# Mutating a minibinder against an acyl-CoA thioesterase

The target was an acyl-CoA thioesterase from Hyphomicrobiales.

Target sequence: MSQNQFVPPDGAFTRTVPIRFSHCDPAGVVYFPHYFDMFNGLIEDWYTEQLGVNYSKLIISDRHGFPYVHIETDFKMPSRMGEHLDLTLLLTRIGRSSLSVVIVGHLGGVERLRARLVTAMTSLETQRAIELPQALRQKFEDYLRRTGPAQS

Starting binder: MEVKSITIDIIIEDGIVYMYITVEIEDGRKKTKEVEAPASEVFEVDANLARHVRDAVREVLREFAEEDQ

All structures and binding outcomes described here were computed, and none was measured.

## Step 1: I6L and D46L

In the binder's first strand, I6 lay against target F32 and F75 and shared a backbone hydrogen bond with T73; in its helix, D46 grazed target N40. Predicted binding was essentially unchanged, so the starting design remained the reference. L6 added target F36 and L46 reached P67 and Y68, but lost strand contacts with target E72 and D74 may have offset these gains.

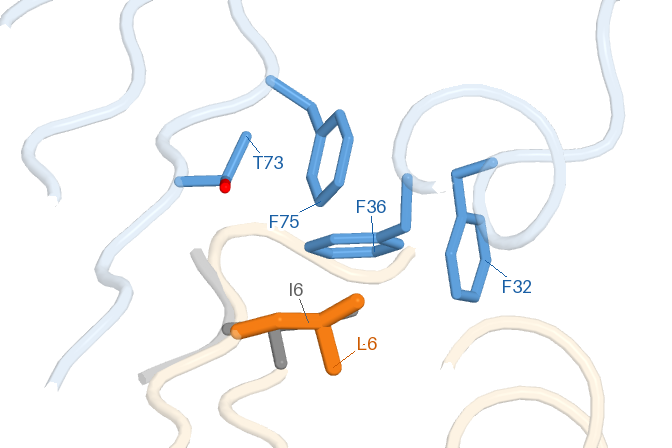
I6L with target F32, F36, T73 and F75, showing the old side chain in gray, the new in orange and the target in blue. The close-ups each come from a single predicted structure, whose polar contacts are dashed; the description keeps to bonds found in a majority of the models.

## Step 2: T7I

Binder strand residue T7 rested on target E72. The variant was predicted to bind about as tightly as the reference. Isoleucine made the same contact, suggesting that the threonine hydroxyl contributed little.

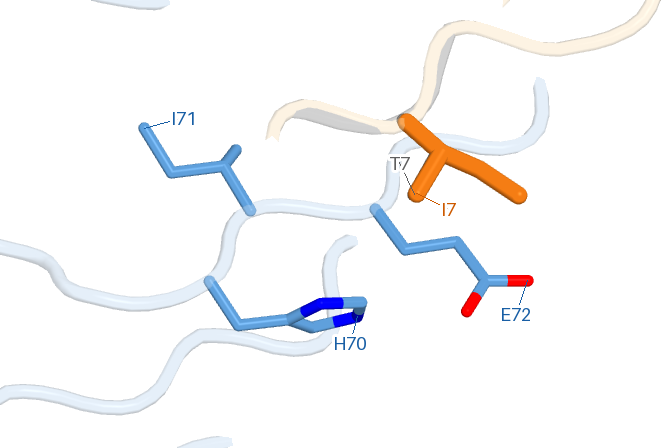
T7I with target H70, I71 and E72.

## Step 3: I6W and R58V

Binder I6 touched target F32 and F75, while helix residue R58 hydrogen-bonded to target Y31. Predicted binding was weaker. The binder sat differently, with W6 bonding to the backbone of target F75 instead of T73, and V58 making no lasting contact. Either the bulky indole or the lost Y31 bond could have been responsible.

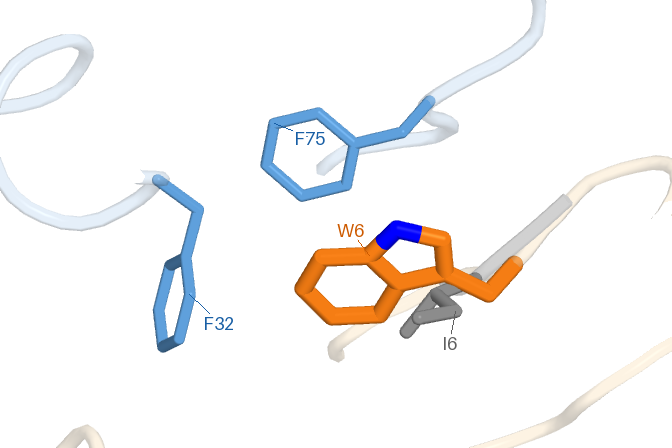
I6W with target F32 and F75, the old binder overlaid on the new pose.

## Step 4: T7Y and L49F

T7 met target E72, and L49, in the binder's helix, leaned on target Y68. This pair was predicted to bind more weakly. Y7 kept its partner, but F49 moved to target F36 and I71, and binder I8 lost F36. The new ring may have intruded on I8, although neither mutation was tested alone.

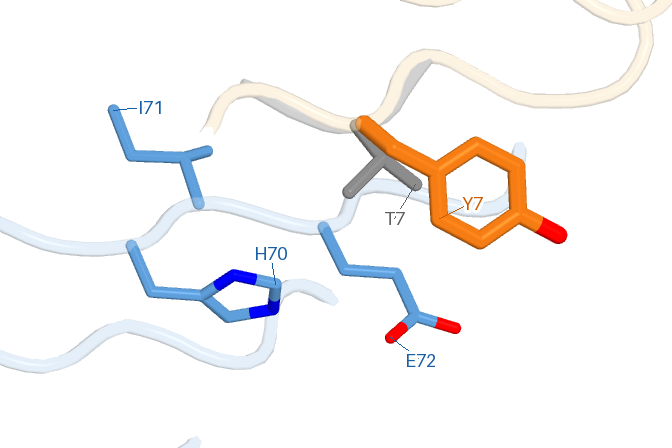
T7Y beside target H70, I71 and E72.

## Step 5: I8P and I12H

Binder I8 nestled against target F36 and I71 and bonded to the I71 backbone; farther along the strand, I12 brushed target Q127. Predicted binding was far weaker, and no reliable arrangement of the complex emerged. Proline lacks an amide hydrogen and fits strands poorly, so it probably disrupted the backbone pairing.

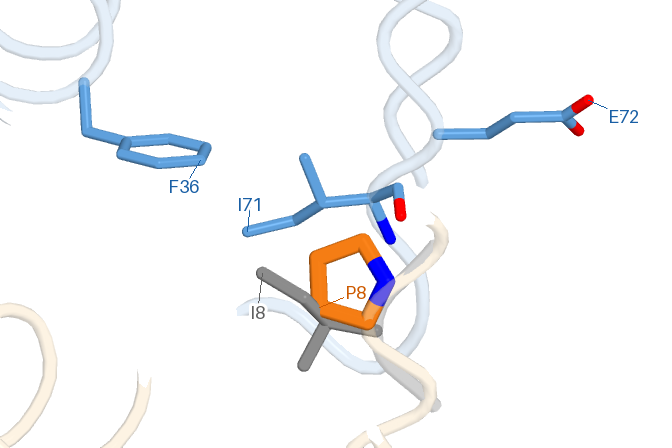
I8P overlaid on the earlier pose, with target F36, I71 and E72.

## Step 6: I6F and I8V

Binder I6 contacted target F32 and F75, and I8 contacted target F36 and I71. The double mutant was predicted to bind more weakly. F6 retained its partners, but V8 no longer reached target F36, and neither did binder V53. Poorer coverage of that aromatic ring was a plausible cause.

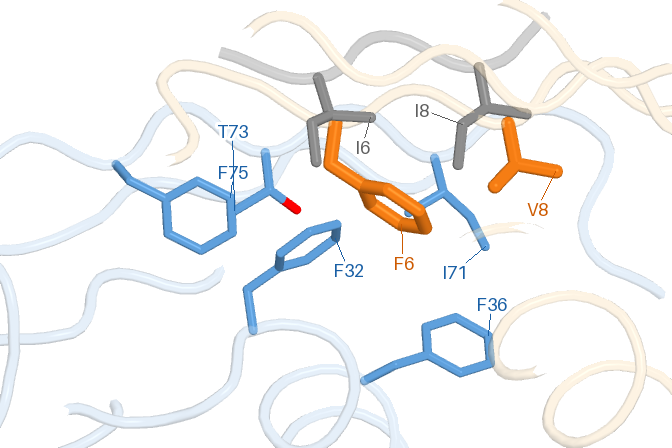
I6F and I8V with target F32, F36, I71, T73 and F75.

## Step 7: K4I and L49W

Binder strand residue K4 paired with the backbone of target F75, and L49 touched target Y68. Predicted binding hardly moved. I4 preserved the backbone bond, which needs no particular side chain. W49 kept target Y68 and added I71, perhaps compensating for binder V53 losing target F36.

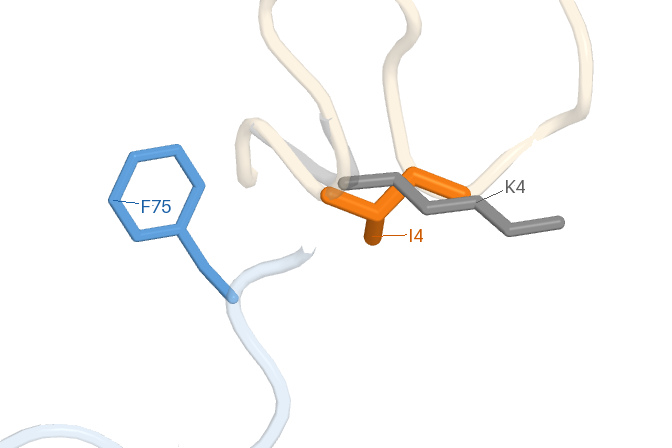
K4I beside target F75.

## Step 8: V53A and R54L

In the binder's helix, V53 touched target F36, and R54 lay along target Y31 and P33. Together, the mutations weakened predicted binding. Both new residues kept the same partners, so the contacts did not explain the loss.

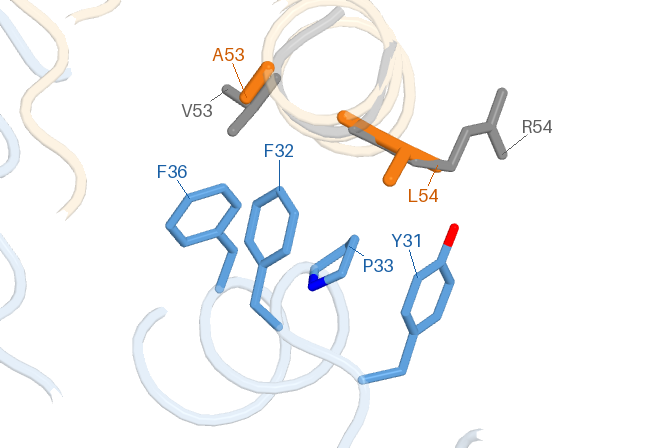
R54L and V53A with target Y31, F32, P33 and F36.

## Step 9: I8L and D9A

Binder I8 sat against target F36 and I71, and neighbouring D9 hydrogen-bonded to target H70. The variant was predicted to bind far more weakly. L8 held I71 but lost F36, while A9 gave up the H70 bond and only skimmed target V69. Altered branching and the missing carboxylate may both have mattered.

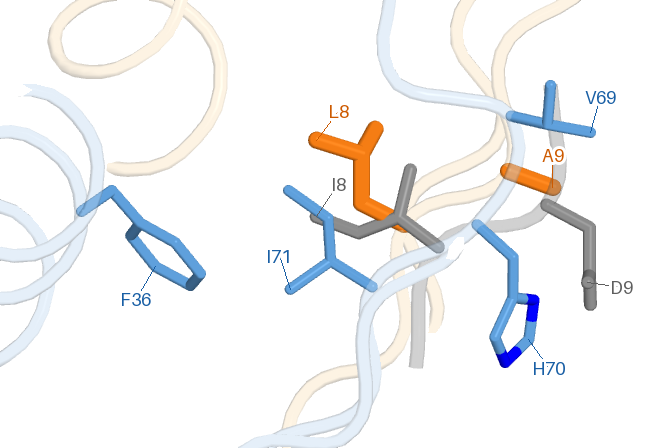
I8L and D9A with target F36, V69, H70 and I71.

## Step 10: A39S and L49R

A39, in a binder loop, lay just within reach of target Q127, and L49 rested on target Y68. Predicted binding stayed about level. Neither replacement made a persistent contact, suggesting that the original contacts were dispensable.

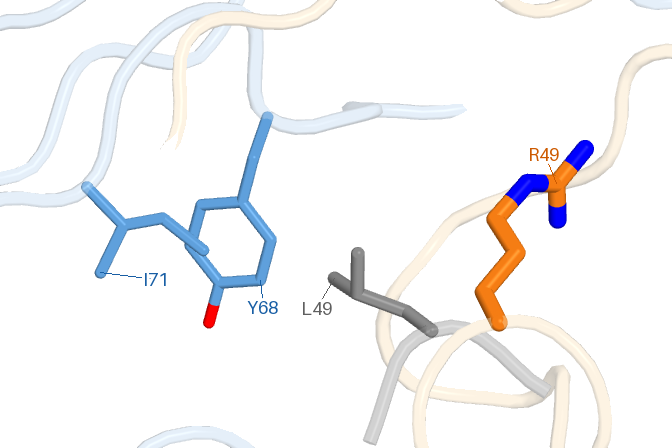
L49R with target Y68 and I71.

## Step 11: I10V and E26F

Binder strand residue I10 touched target Y68 and V69 and bonded to the V69 backbone; loop residue E26 had no regular partner. There was little change in predicted binding. V10 lost Y68 but kept V69, and F26 merely grazed target F75. The backbone bond may have mattered more than side-chain reach at position 10.

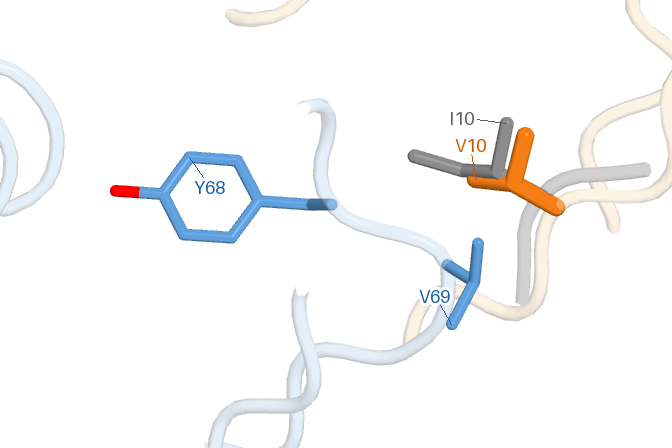
I10V with target Y68 and V69.

## Step 12: V60I

V60, in the binder's helix, made no sustained contact with the target. Predicted binding remained similar. Isoleucine also stayed clear, presumably leaving its extra carbon nothing on the target to bury.

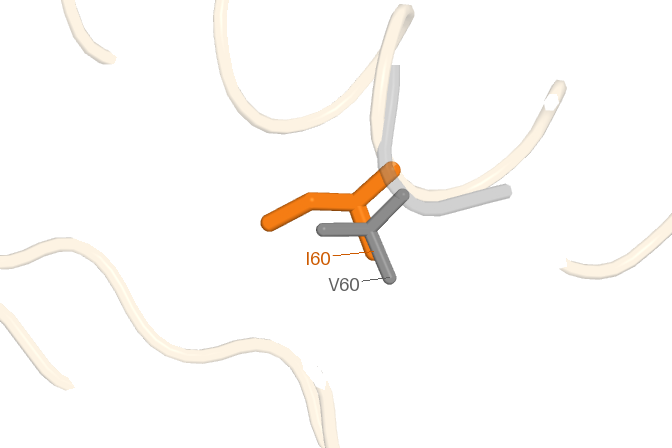
V60I, with no target residue near enough to draw.

## Step 13: V53I

Binder V53 abutted target F36. The mutant was predicted to bind much like the reference, still the starting design. I53 touched the same ring, so the added bulk apparently fitted without benefit.

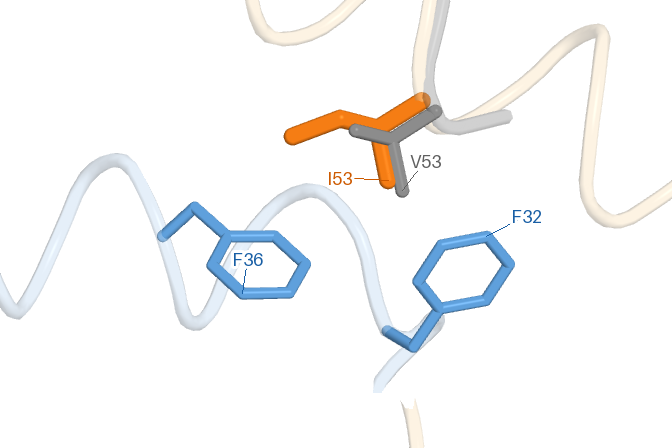
V53I with target F32 and F36.

## Step 14: F43A

F43, in the binder's helix, lay across target P67, T122, L124 and Q127. The variant was predicted to bind more tightly and became the reference. A43 had no stable contact itself, but binder I6 gained target F36, binder V42 met target P67, and the backbone of binder D46 hydrogen-bonded to target N40. Removing the ring may have let the binder settle more snugly.

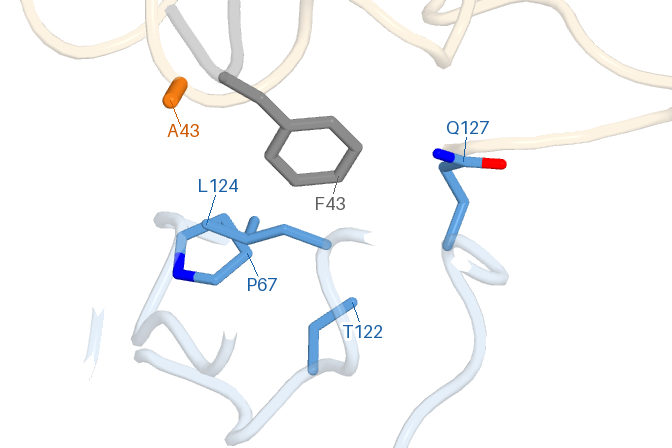
F43A with target P67, T122, L124 and Q127.

## Step 15: S5K and A43F

Binder strand residue S5 touched target D74, while A43 lacked a steady partner. Predicted binding was stronger, making this the new reference. K5 formed salt bridges with target E72 and D74, despite the nearby positive charge of target R116. F43 contacted target I59, H64, G65, P67 and L124.

With phenylalanine restored, only S5K distinguished this design from the start. That isolated the lysine's benefit, which probably arose from charge complementarity.

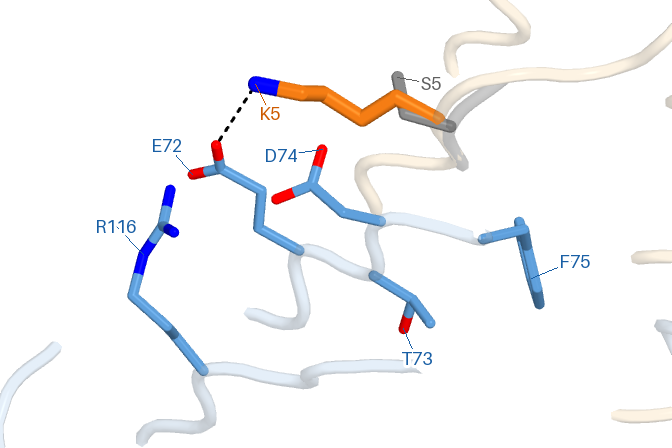
S5K with target E72, T73, D74, F75 and R116.

## Step 16: I10T and F43A

Binder I10 contacted target Y68 and V69, and F43 covered the target patch around P67 and L124. The pair was predicted to bind more tightly and was carried forward as the reference. T10 kept only the backbone bond to V69, A43 touched L124, and binder I12 gained target Q127. Alanine had helped alone before and probably contributed again; threonine's share was unresolved.

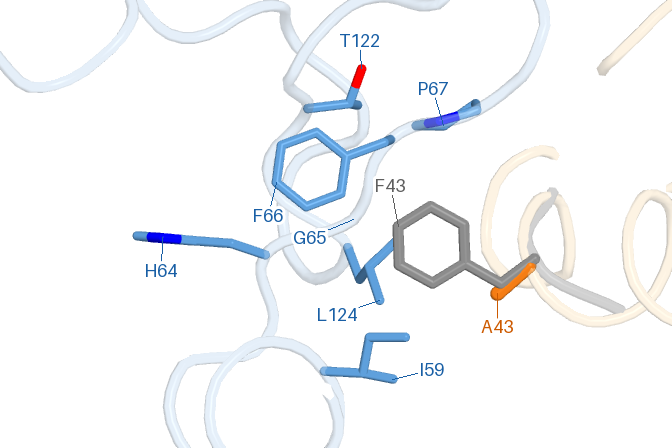
F43A with target I59, H64, G65, F66, P67, T122 and L124.

## Step 17: K5E and L49F

Binder K5 bridged target E72 and D74, and L49 now touched target F36 and Y68. Predicted binding became far weaker. E5 lost the salt bridges and placed a negative charge beside E72, while F49 exchanged F36 for target I71. Charge reversal was the likeliest cause, though L49F, also present in the weaker variant of step 4, may have contributed.

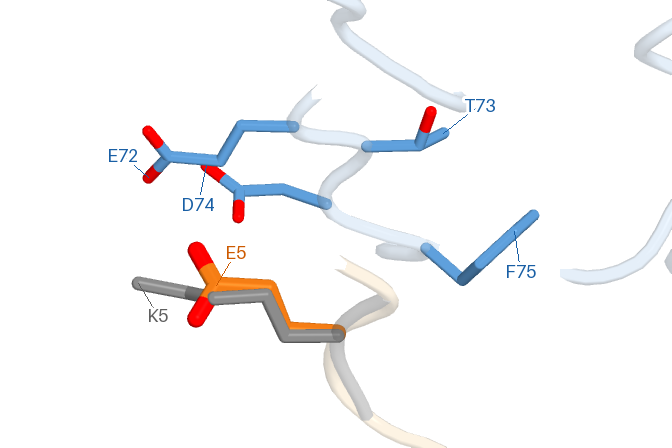
K5E with target E72, T73, D74 and F75.

## Step 18: T10W and L49M

Binder T10 held target V69 through its backbone, and L49 lay against target F36 and Y68. Predicted binding was comparable, and the reference was retained. W10 spread over target Y68 through I71, and M49 added I71. However, binder I8 lost I71 and binder I12 lost target Q127, so new contacts may simply have replaced old ones.

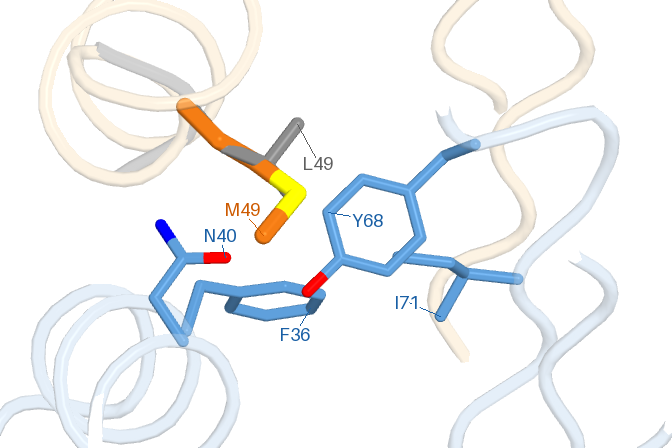
L49M with target F36, N40, Y68 and I71.

## The design with S5K, I10T and F43A

The best design came from step 16. It was predicted to bind far more tightly than the start, with a confidently modelled interface.

Final binder: MEVKKITIDTIIEDGIVYMYITVEIEDGRKKTKEVEAPASEVAEVDANLARHVRDAVREVLREFAEEDQ

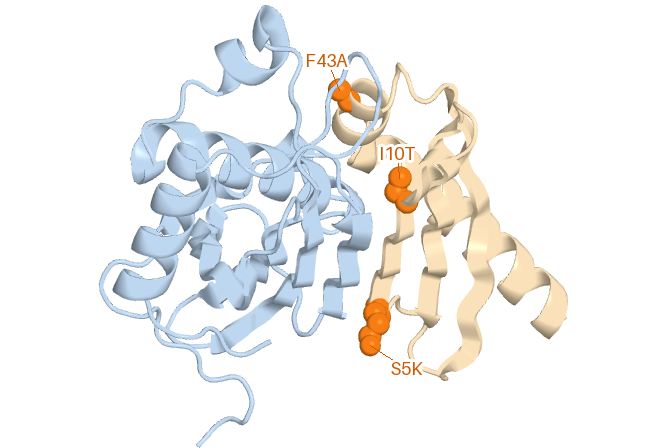
The final complex, with the target pale blue, the binder pale orange and side chains differing from the start as orange spheres.

## What the predictions favored

The predictions favored a binder strand whose positions 4, 6, 8 and 10 paired with the backbone of target F75, T73, I71 and V69. Isoleucines at 6 and 8 covered the target's hydrophobic F32, F36, I71 and F75, with leucine tolerated at 6. Binder helix residues V53, R54 and V57 extended that cover over the target's Y31 to F36 region.

On the strand's polar face, the preferred designs had lysine at 5, opposite target E72 and D74, and retained aspartate at 9 for target H70. At binder position 43, small alanine outperformed phenylalanine despite touching less, while positions 10 and 49 accepted varied side chains.

The changes to avoid, all inferred from paired mutations, were negative charge at 5, aromatics at 6, replacement of I8 (especially by proline), loss of D9, phenylalanine at 49, and V53A combined with R54L. Added hydrophobic bulk did not by itself strengthen predicted binding; the clearest gains came from matching a charge and trimming a side chain.